Side-chain replacements in a minibinder against a Bacteroidota L,D-transpeptidase domain protein

The starting design was a 91-residue helical minibinder, modelled against a murein L,D-transpeptidase catalytic domain-containing protein from Bacteroidota. Its fourth helix lay across strands, loops and a helical stretch of the target, with the first and fifth helices adding further contacts. Nothing was measured in the laboratory; all structures and effects on binding were computed.

Target sequence: MIASGAYNSKIAFFIDMRIKSGKNRFFVYDLENSTILDEGLVANGSGSETGIKGELKFSNEPNSKCTSLGRYAIGKSYRGIFGKAYVLKGLDQTNNNAIKRMIVLHSYSAVPENEQDYYIALSHGCPMVSEVFFKRLEKIIDNSKSNIILNIYY

Starting binder sequence: GVQDFKDVLENIFEYYGGNEESYKVLKELESAEDYEDLLEKLRRNVRNVTPGNAQFLFFSLDWVLLLGYEEGNDELFDKASELFEELERRT

Computed backbone of the complex, before any changes:
């Protein structure tokens, strides 16, 4: 995937859905040095909540309100309903409806900057981060000459 | 194509519309023959936006913008973005 030259080979983003939503689980990863450069909180979709503690489910179905697992190419920024957002193009069969589902990377004021002992705000499927963390992500994405991969896994 | 927009349009209405003013916009947008026709219908509704249909128009434009990106249609993307910003100024 990275070897194609279509994607950033030095930096990738990862979201580890096995980590609780109140703890840092969005990672900016240095691929060359195998180190974490930055981290923050990220919301999951409300449909992903199963009602069982510590358990999430995932779906690519329209209107499921679920987070969809898989790799995304972080695309063009635009001004939309969520303010500044980045288009997410799903690269796997598990997330290839992302654009049709209006799944984008954006911030939301209710997402806290700092970790907490309880879950955070829920989305309708978008990966939502804090406003301060989003500003740091913007700098990385906007300075990249190629698309950055975001990998959401469980 | 424009049918991809229409396929999602009732979901947008169900979730973000649900009133008479938005229903009138829904029926007009459903009648669009192609993206050019769709943009003209959106432009007229943005020009005449009401408090009742504003949210539906915002989400409809956001969806058109994302379709432009998906299809590699820069003209559609840019025009939808311009209308979105005009809608912001009018609301």
């Amino acid at each position: 995937m990275i070897a194609s030259g279509a994607y950033n080979s030095k930096i990738a983003f990862f979201i580890d859905m096995r980590i609780k939503s109140g703890k840092n689980r969005f990672f900016v990863y240095d691929l060359e040095n195998s180190t974490i450069l930055d981290e923050g909180l990220v919301a999951n979709g409300s449909g992903s909540e199963t009602g069982i503690k510590g358990e999430l489910k995932f779906s690519n179905e329209p209107n499921s309100k679920c987070t969809s697992l898989g790799r995304y190419a972080i695309g063009k920024s635009y001004r939309g309903i969520f303010g500044k957002a980045y288009v997410l193009k799903g690269l796997d069969q598990t997330n290839n409806n992302a654009i049709k589902r209006m799944i984008v990377l954006h911030s939301y004021s209710a997402v806290p900057e700092n970790e907490q002992d309880y879950y955070i705000a829920l989305s309708h499927g978008c990966p939502m981060v804090s406003e301060v963390f989003f500003k740091r992500l913007e700098k990385i994405i906007d300075n990249s000459k190629s698309n950055i991969i975001l990998n959401i896994y469980y | 194509g424009v049918q991809d927009f229409k396929d999602v349009l009732e979901n947008i209405f169900e979730y973000y519309g649900g009133n008479e003013e938005s229903y009138k916009v829904l029926k007009e947008l459903e009648s669009a023959e192609d993206y050019e026709d769709l943009l003209e219908k959106l432009r007229r509704n943005v020009r005449n936006v009401t408090p009742g249909n504003a949210q539906f128009l915002f989400f409809s434009l956001d969806w058109v913008l994302l379709l432009g990106y998906e299809e590699g249609n820069d003209e559609l993307f840019d025009k939808a973005s311009e209308l979105f910003e005009e809608l912001e100024r009018r609301t």

On binder helix 4, L66 rested against a largely hydrophobic patch formed by target Y78, V87, M102 and V104, while binder D62 was hydrogen bonded to the backbone of target I81. Binder F59, W63, L65, Y69 and E70 covered the surrounding surface. On helix 5, binder F77 met target K76 and Y78, binder F84 met target G80 and I81, and binder E88 formed a salt bridge with target R79. On helix 1, binder Y15 reached target K65. Every replacement was made in the binder and compared with the parent sequence, meaning the best design up to that point.

Trial 1. Next to the parent sequence, the Y15V and L66M variant was predicted to bind the target worse. It could not be placed reliably on the target, so its contacts offered no explanation. Valine may have been too short to reach target K65, or flexible methionine may have suited the hydrophobic patch less well than leucine.

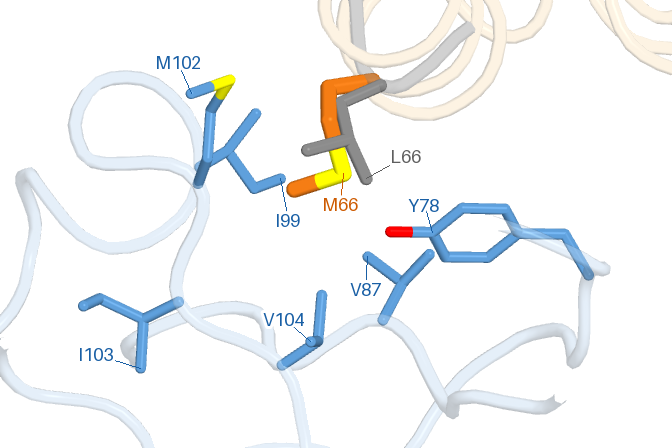
Binder replacement L66M, with the old side chain in gray, the new one in orange, and target residues including Y78, V87, M102 and V104 in blue. Here and below, any dashes link polar atoms that lie close in one sampled model; the description keeps to bonds found in a majority of the models.

Trial 2. Together, F59Y and L66K were computed to reduce affinity. Again, no dependable model of the complex emerged. Burying a charged lysine beside target V87, M102 and V104 would plausibly be costly, but the hydroxyl added at binder position 59, which had faced target I81, could also have contributed.

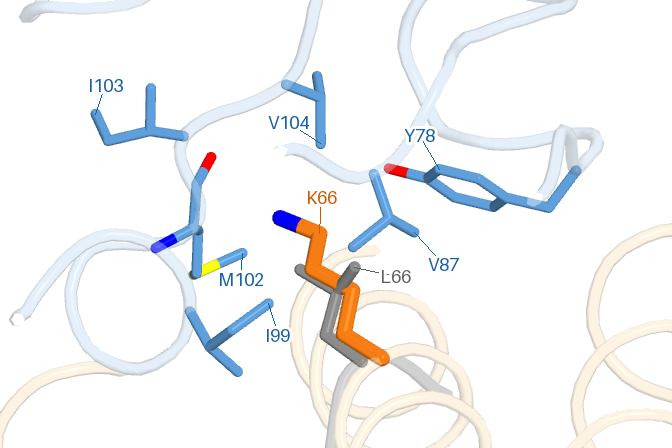
Binder replacement L66K, shown with target Y78, V87, M102 and V104.

Trial 3. For the Y15E variant, predicted binding persisted essentially unchanged. On helix 1, the tyrosine had leaned on target K65, whereas the glutamate formed a hydrogen bond to target H124. One interaction apparently made up for the other, and the starting design remained the parent sequence.

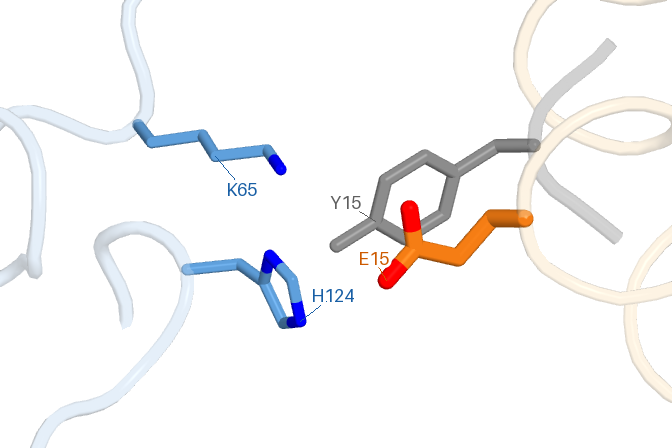
Binder replacement Y15E beside target K65 and H124.

Trial 4. Modelling of D62I with D78Q placed the pair below the parent sequence. Binder D62 had bonded to the backbone of target I81 and touched target M102, while binder D78 had only grazed target K76. Isoleucine has no side-chain group to accept that hydrogen bond, which offers a possible cause, although the variant's placement was uncertain and neither replacement was tried alone.

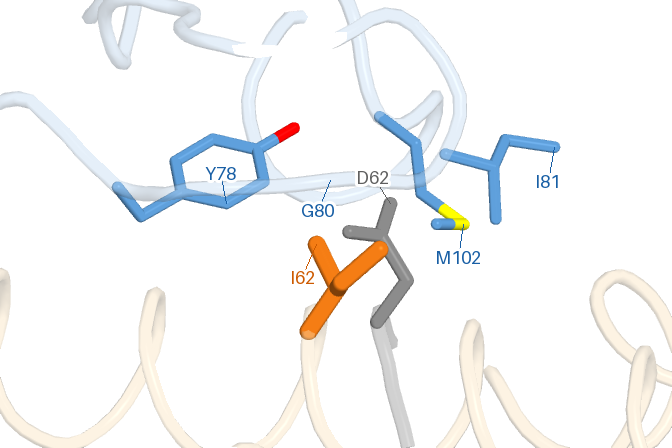
Binder replacement D62I among target Y78, G80, I81 and M102.

Trial 5. The predicted outcome of W63Q was a large gain in binding. The helix 4 tryptophan had lain against target I99, K100 and M102. Glutamine stayed in contact with the latter two and formed a hydrogen bond to the backbone of target I99. Elsewhere, binder V8, F59 and Y69 gained contacts with target K100, M102 and G75, respectively, while binder D62 left target M102 and binder Y69 left target I99. These shifts suggested that removing the bulky ring let the binder settle more favorably, perhaps helped by the new bond. W63Q was carried forward.

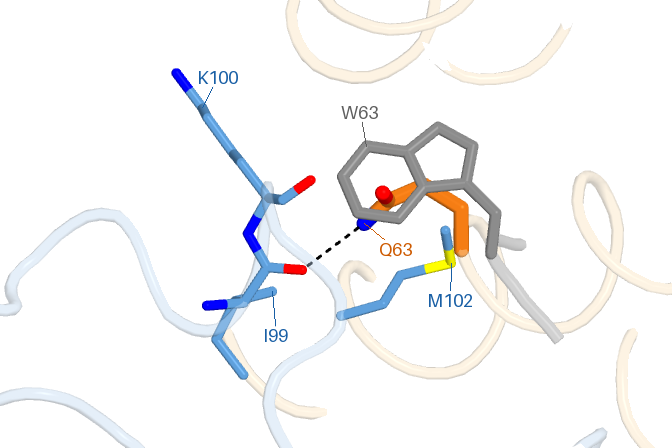
Binder replacement W63Q facing target I99, K100 and M102.

Trial 6. Compared with the parent sequence, the Y15E and F77W variant was predicted to bind better. On helix 5, tryptophan preserved the phenylalanine's contacts with target K76 and Y78 and extended to target V87. Binder E15 only brushed target N63 and K65, where the tyrosine had rested. Because Y15E had been neutral in the starting design, wider coverage of the target strands by tryptophan was the likelier cause, though F77W was not tried alone. Both replacements were kept.

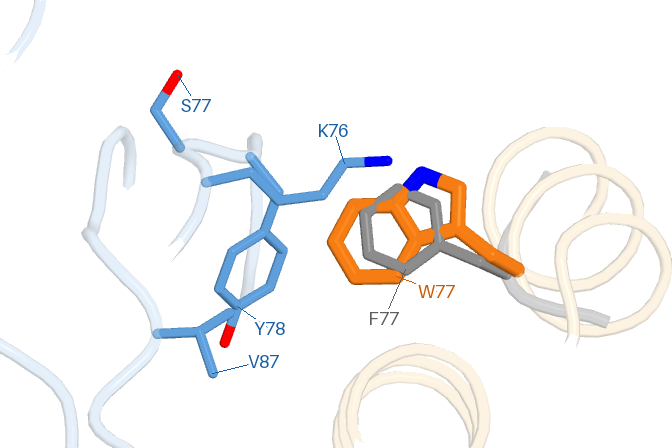
Binder replacement F77W with target K76, S77, Y78 and V87.

Trial 7. In the modelled complex, L65I was an affinity-enhancing change. Both side chains lay against target Y78 from helix 4, so the contacts did not explain the difference. Isoleucine branches closer to the backbone and may have fitted the aromatic ring more snugly. L65I joined the parent sequence.

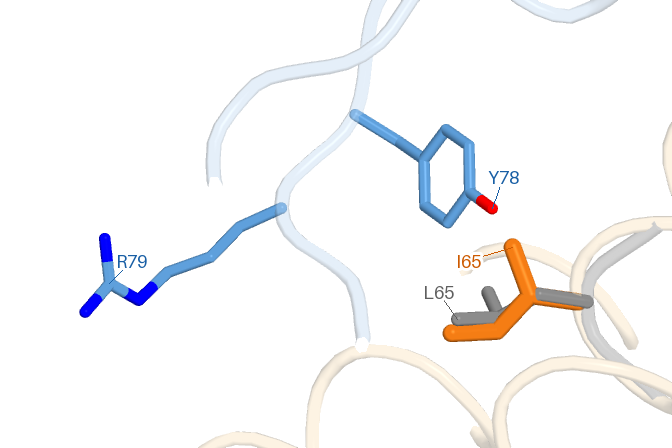
Binder replacement L65I beside target Y78 and R79.

Trial 8. With F84L, binding was expected to deteriorate. The helix 5 phenylalanine had spanned target loop residues G80 and I81, but leucine reached only G80. Binder D62 also lost its bond to the backbone of target I81, and binder E88 no longer lay against target R79. A new contact between binder F58 and target I81 apparently did not compensate.

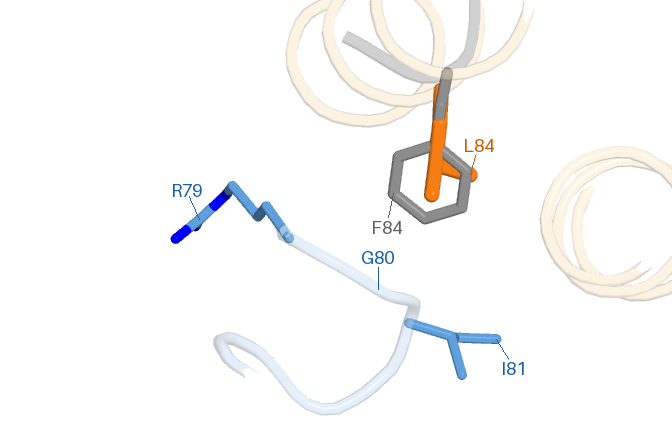
Binder replacement F84L with target R79, G80 and I81.

Trial 9. The calculations for F84I placed it below the parent sequence. Isoleucine, like leucine, touched target G80 but not I81. The decline came despite a hydrogen bond from binder E15 to target H124 and new contacts from binder F58 and F59 to target I81 and F82, respectively. Both results at this position suggested that a broad aromatic ring covered the loop better than a smaller aliphatic group, and F84 was retained.

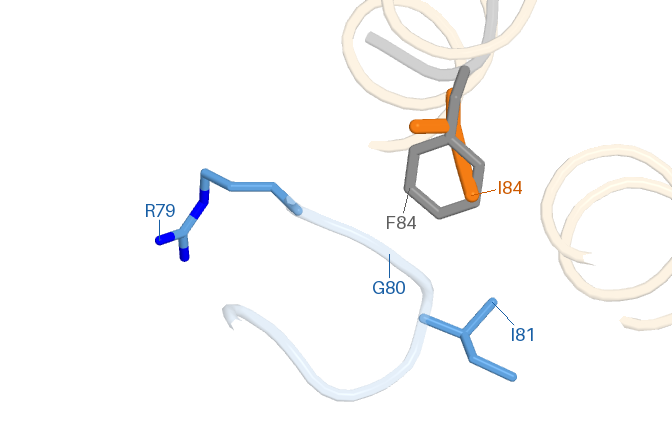
Binder replacement F84I beside target R79, G80 and I81.

Trial 10. The computed outcome of L66I with E70I was a large loss of binding. Binder I66 remained on the hydrophobic patch but exchanged target V104 for I99, and binder W77 lost touch with target V87. Binder I70 kept the glutamate's contact with target I99 and added target K89. Altered packing at the centre of the site may have been responsible, as may two more β-branched residues in helix 4, but the effects of the replacements could not be separated.

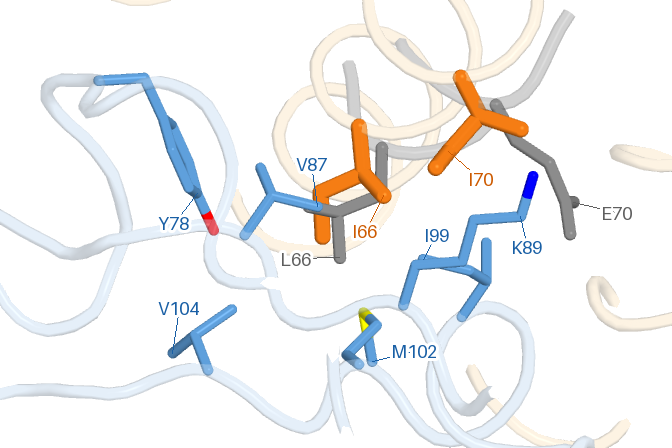
Binder replacements L66I and E70I with target Y78, V87, K89, I99, M102 and V104.

Trial 11. Relative to the parent sequence, the I65E variant was predicted to bind far worse. Glutamate still lay against target Y78, and a salt bridge appeared between binder D4 and target K100. The loss probably reflected the cost of stripping water from a carboxylate and holding it against an aromatic ring, a setting better suited to leucine or isoleucine.

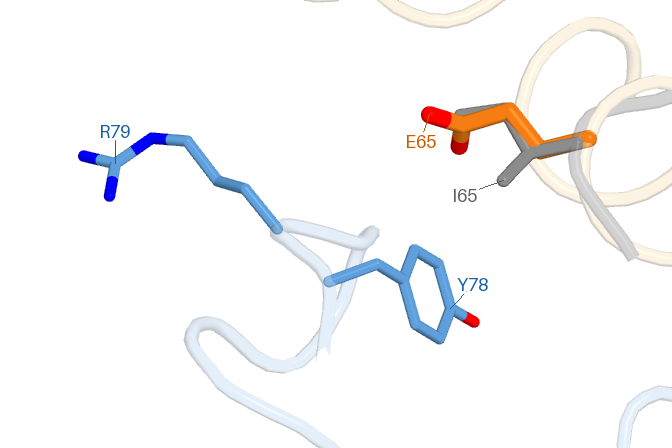
Binder replacement I65E with target Y78 and R79.

Trial 12. For the binder in the modelled complex, E70M was an affinity-reducing change. Glutamate and methionine both touched target I99 from helix 4, leaving the result unexplained by contacts. The negative charge may have been useful at longer range, given the lysines on this face of the target.

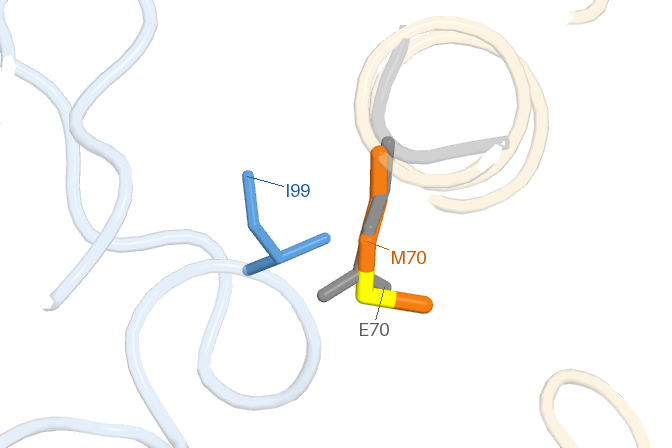
Binder replacement E70M beside target I99.

Trial 13. For the F59A and Q63M variant, predicted binding improved. Alanine largely withdrew from target I81 and M102, which the phenylalanine had contacted. Methionine stayed against target K100 and M102 but gave up the glutamine's bond to the backbone of target I99, so that bond was not essential. Helix 1 engaged more fully: binder D4 formed a salt bridge with target K100, binder E14 hydrogen bonded to target N63, and binder Y16 reached target I81. Alanine may have made room for that helix, while methionine offered a slender nonpolar chain. Neither could be credited alone, and both were carried forward.

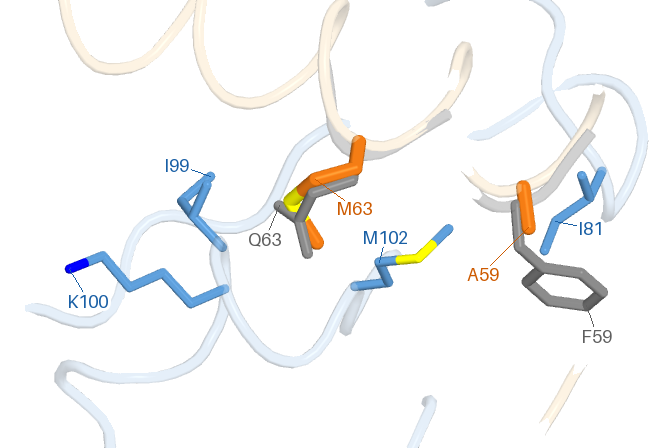
Binder replacements Q63M and F59A with target I81, I99, K100 and M102.

Trial 14. Modelling of L67F placed it level with the parent sequence. The helix 4 leucine had only skimmed target I99, and phenylalanine made similarly faint contact with target K100. The salt bridge from binder D4 to target K100 disappeared without an evident net cost. The position appeared peripheral, and leucine was retained.

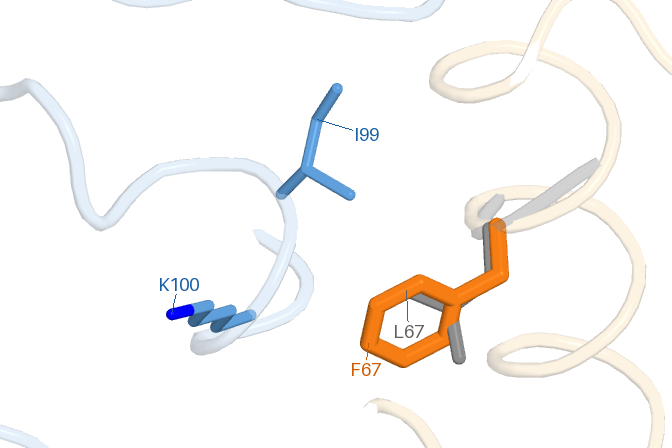
Binder replacement L67F near target I99 and K100.

Trial 15. The expected outcome of E14L with A59M was a loss of binding. On helix 1, leucine gave up the glutamate's hydrogen bond to target N63 and found no lasting contact. Methionine at binder position 59 reached target I81 and M102, and binder M63 gained target I99, but binder Y16 lost target I81. The missing polar bond, displacement of that tyrosine, or both could have accounted for the decline.

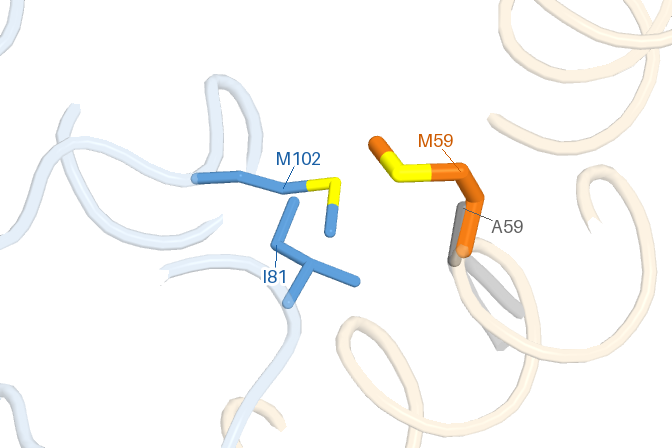
Binder replacement A59M beside target I81 and M102.

Trial 16. Next to the parent sequence, the D62K variant was predicted to bind worse. The aspartate had hydrogen bonded to target Y78 and the backbone of target I81. Lysine instead bonded to the backbone of target M102 and lay along target M102 and V104. Binder F58 gained target I81, and binder M63 and L66 gained target I99, but binder D4, N11 and Y16 lost interactions with target K100, N63 and I81, respectively. A long, positive hydrogen-bond donor seemed a poor substitute for a short acceptor here.

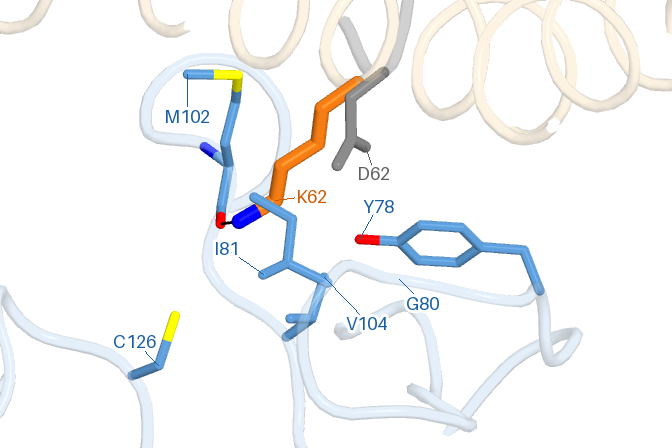
Binder replacement D62K among target Y78, I81, M102 and V104.

Trial 17. In combination, A59E and E70L were computed to reduce affinity. Binder E59 touched target I81, while binder Y16 lost that contact, as it had with methionine at position 59. Binder V8 also left target K100, and binder E14 lost its bond to target N63. Binder L70 kept contact with target I99, which binder Y69 now reached too. Crowding of helix 1 and removal of the charge at position 70 were both plausible causes.

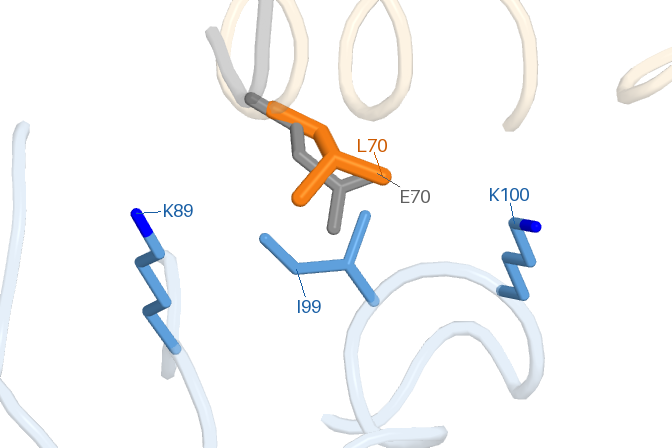
Binder replacement E70L with target K89, I99 and K100.

The best design overall came from trial 13 and differed from the start by Y15E, F59A, W63M, L65I and F77W. It was predicted to bind far better than the starting design, and its interface was modelled with confidence.

Final binder sequence: GVQDFKDVLENIFEEYGGNEESYKVLKELESAEDYEDLLEKLRRNVRNVTPGNAQFLFASLDMVILLGYEEGNDELWDKASELFEELERRT

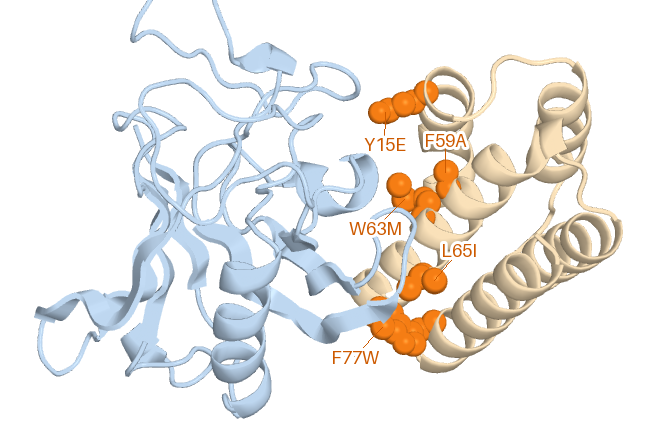
The whole final complex, with the target in pale blue, the binder in pale orange, and side chains that differ from the start as orange spheres.

The predictions favored a nonpolar centre on helix 4, with binder L66 on target Y78, V87, M102 and V104, and binder I65 against target Y78. On helix 5 they favored aromatic side chains, with binder W77 reaching target V87 and binder F84 covering the target loop at G80 and I81. Binder position 63 did better with a slender, flexible chain than with tryptophan, and the best design paired methionine there with alanine at position 59, where a small residue appeared to leave room for binder Y16.

Around this centre, the favored design kept the short acid D62 bonded to target Y78 and the backbone of target I81, along with glutamate at binder position 70. It also showed salt bridges from binder D4 and E88 to target K100 and R79, respectively, and hydrogen bonds from helix 1 to target N63 and H124, although their separate contributions were not established. The predictions argued against glutamate at binder position 65, lysine at 62, methionine at 70, and leucine or isoleucine at 84. Less directly, since the evidence came from paired replacements, they also disfavored replacing L66 or enlarging A59.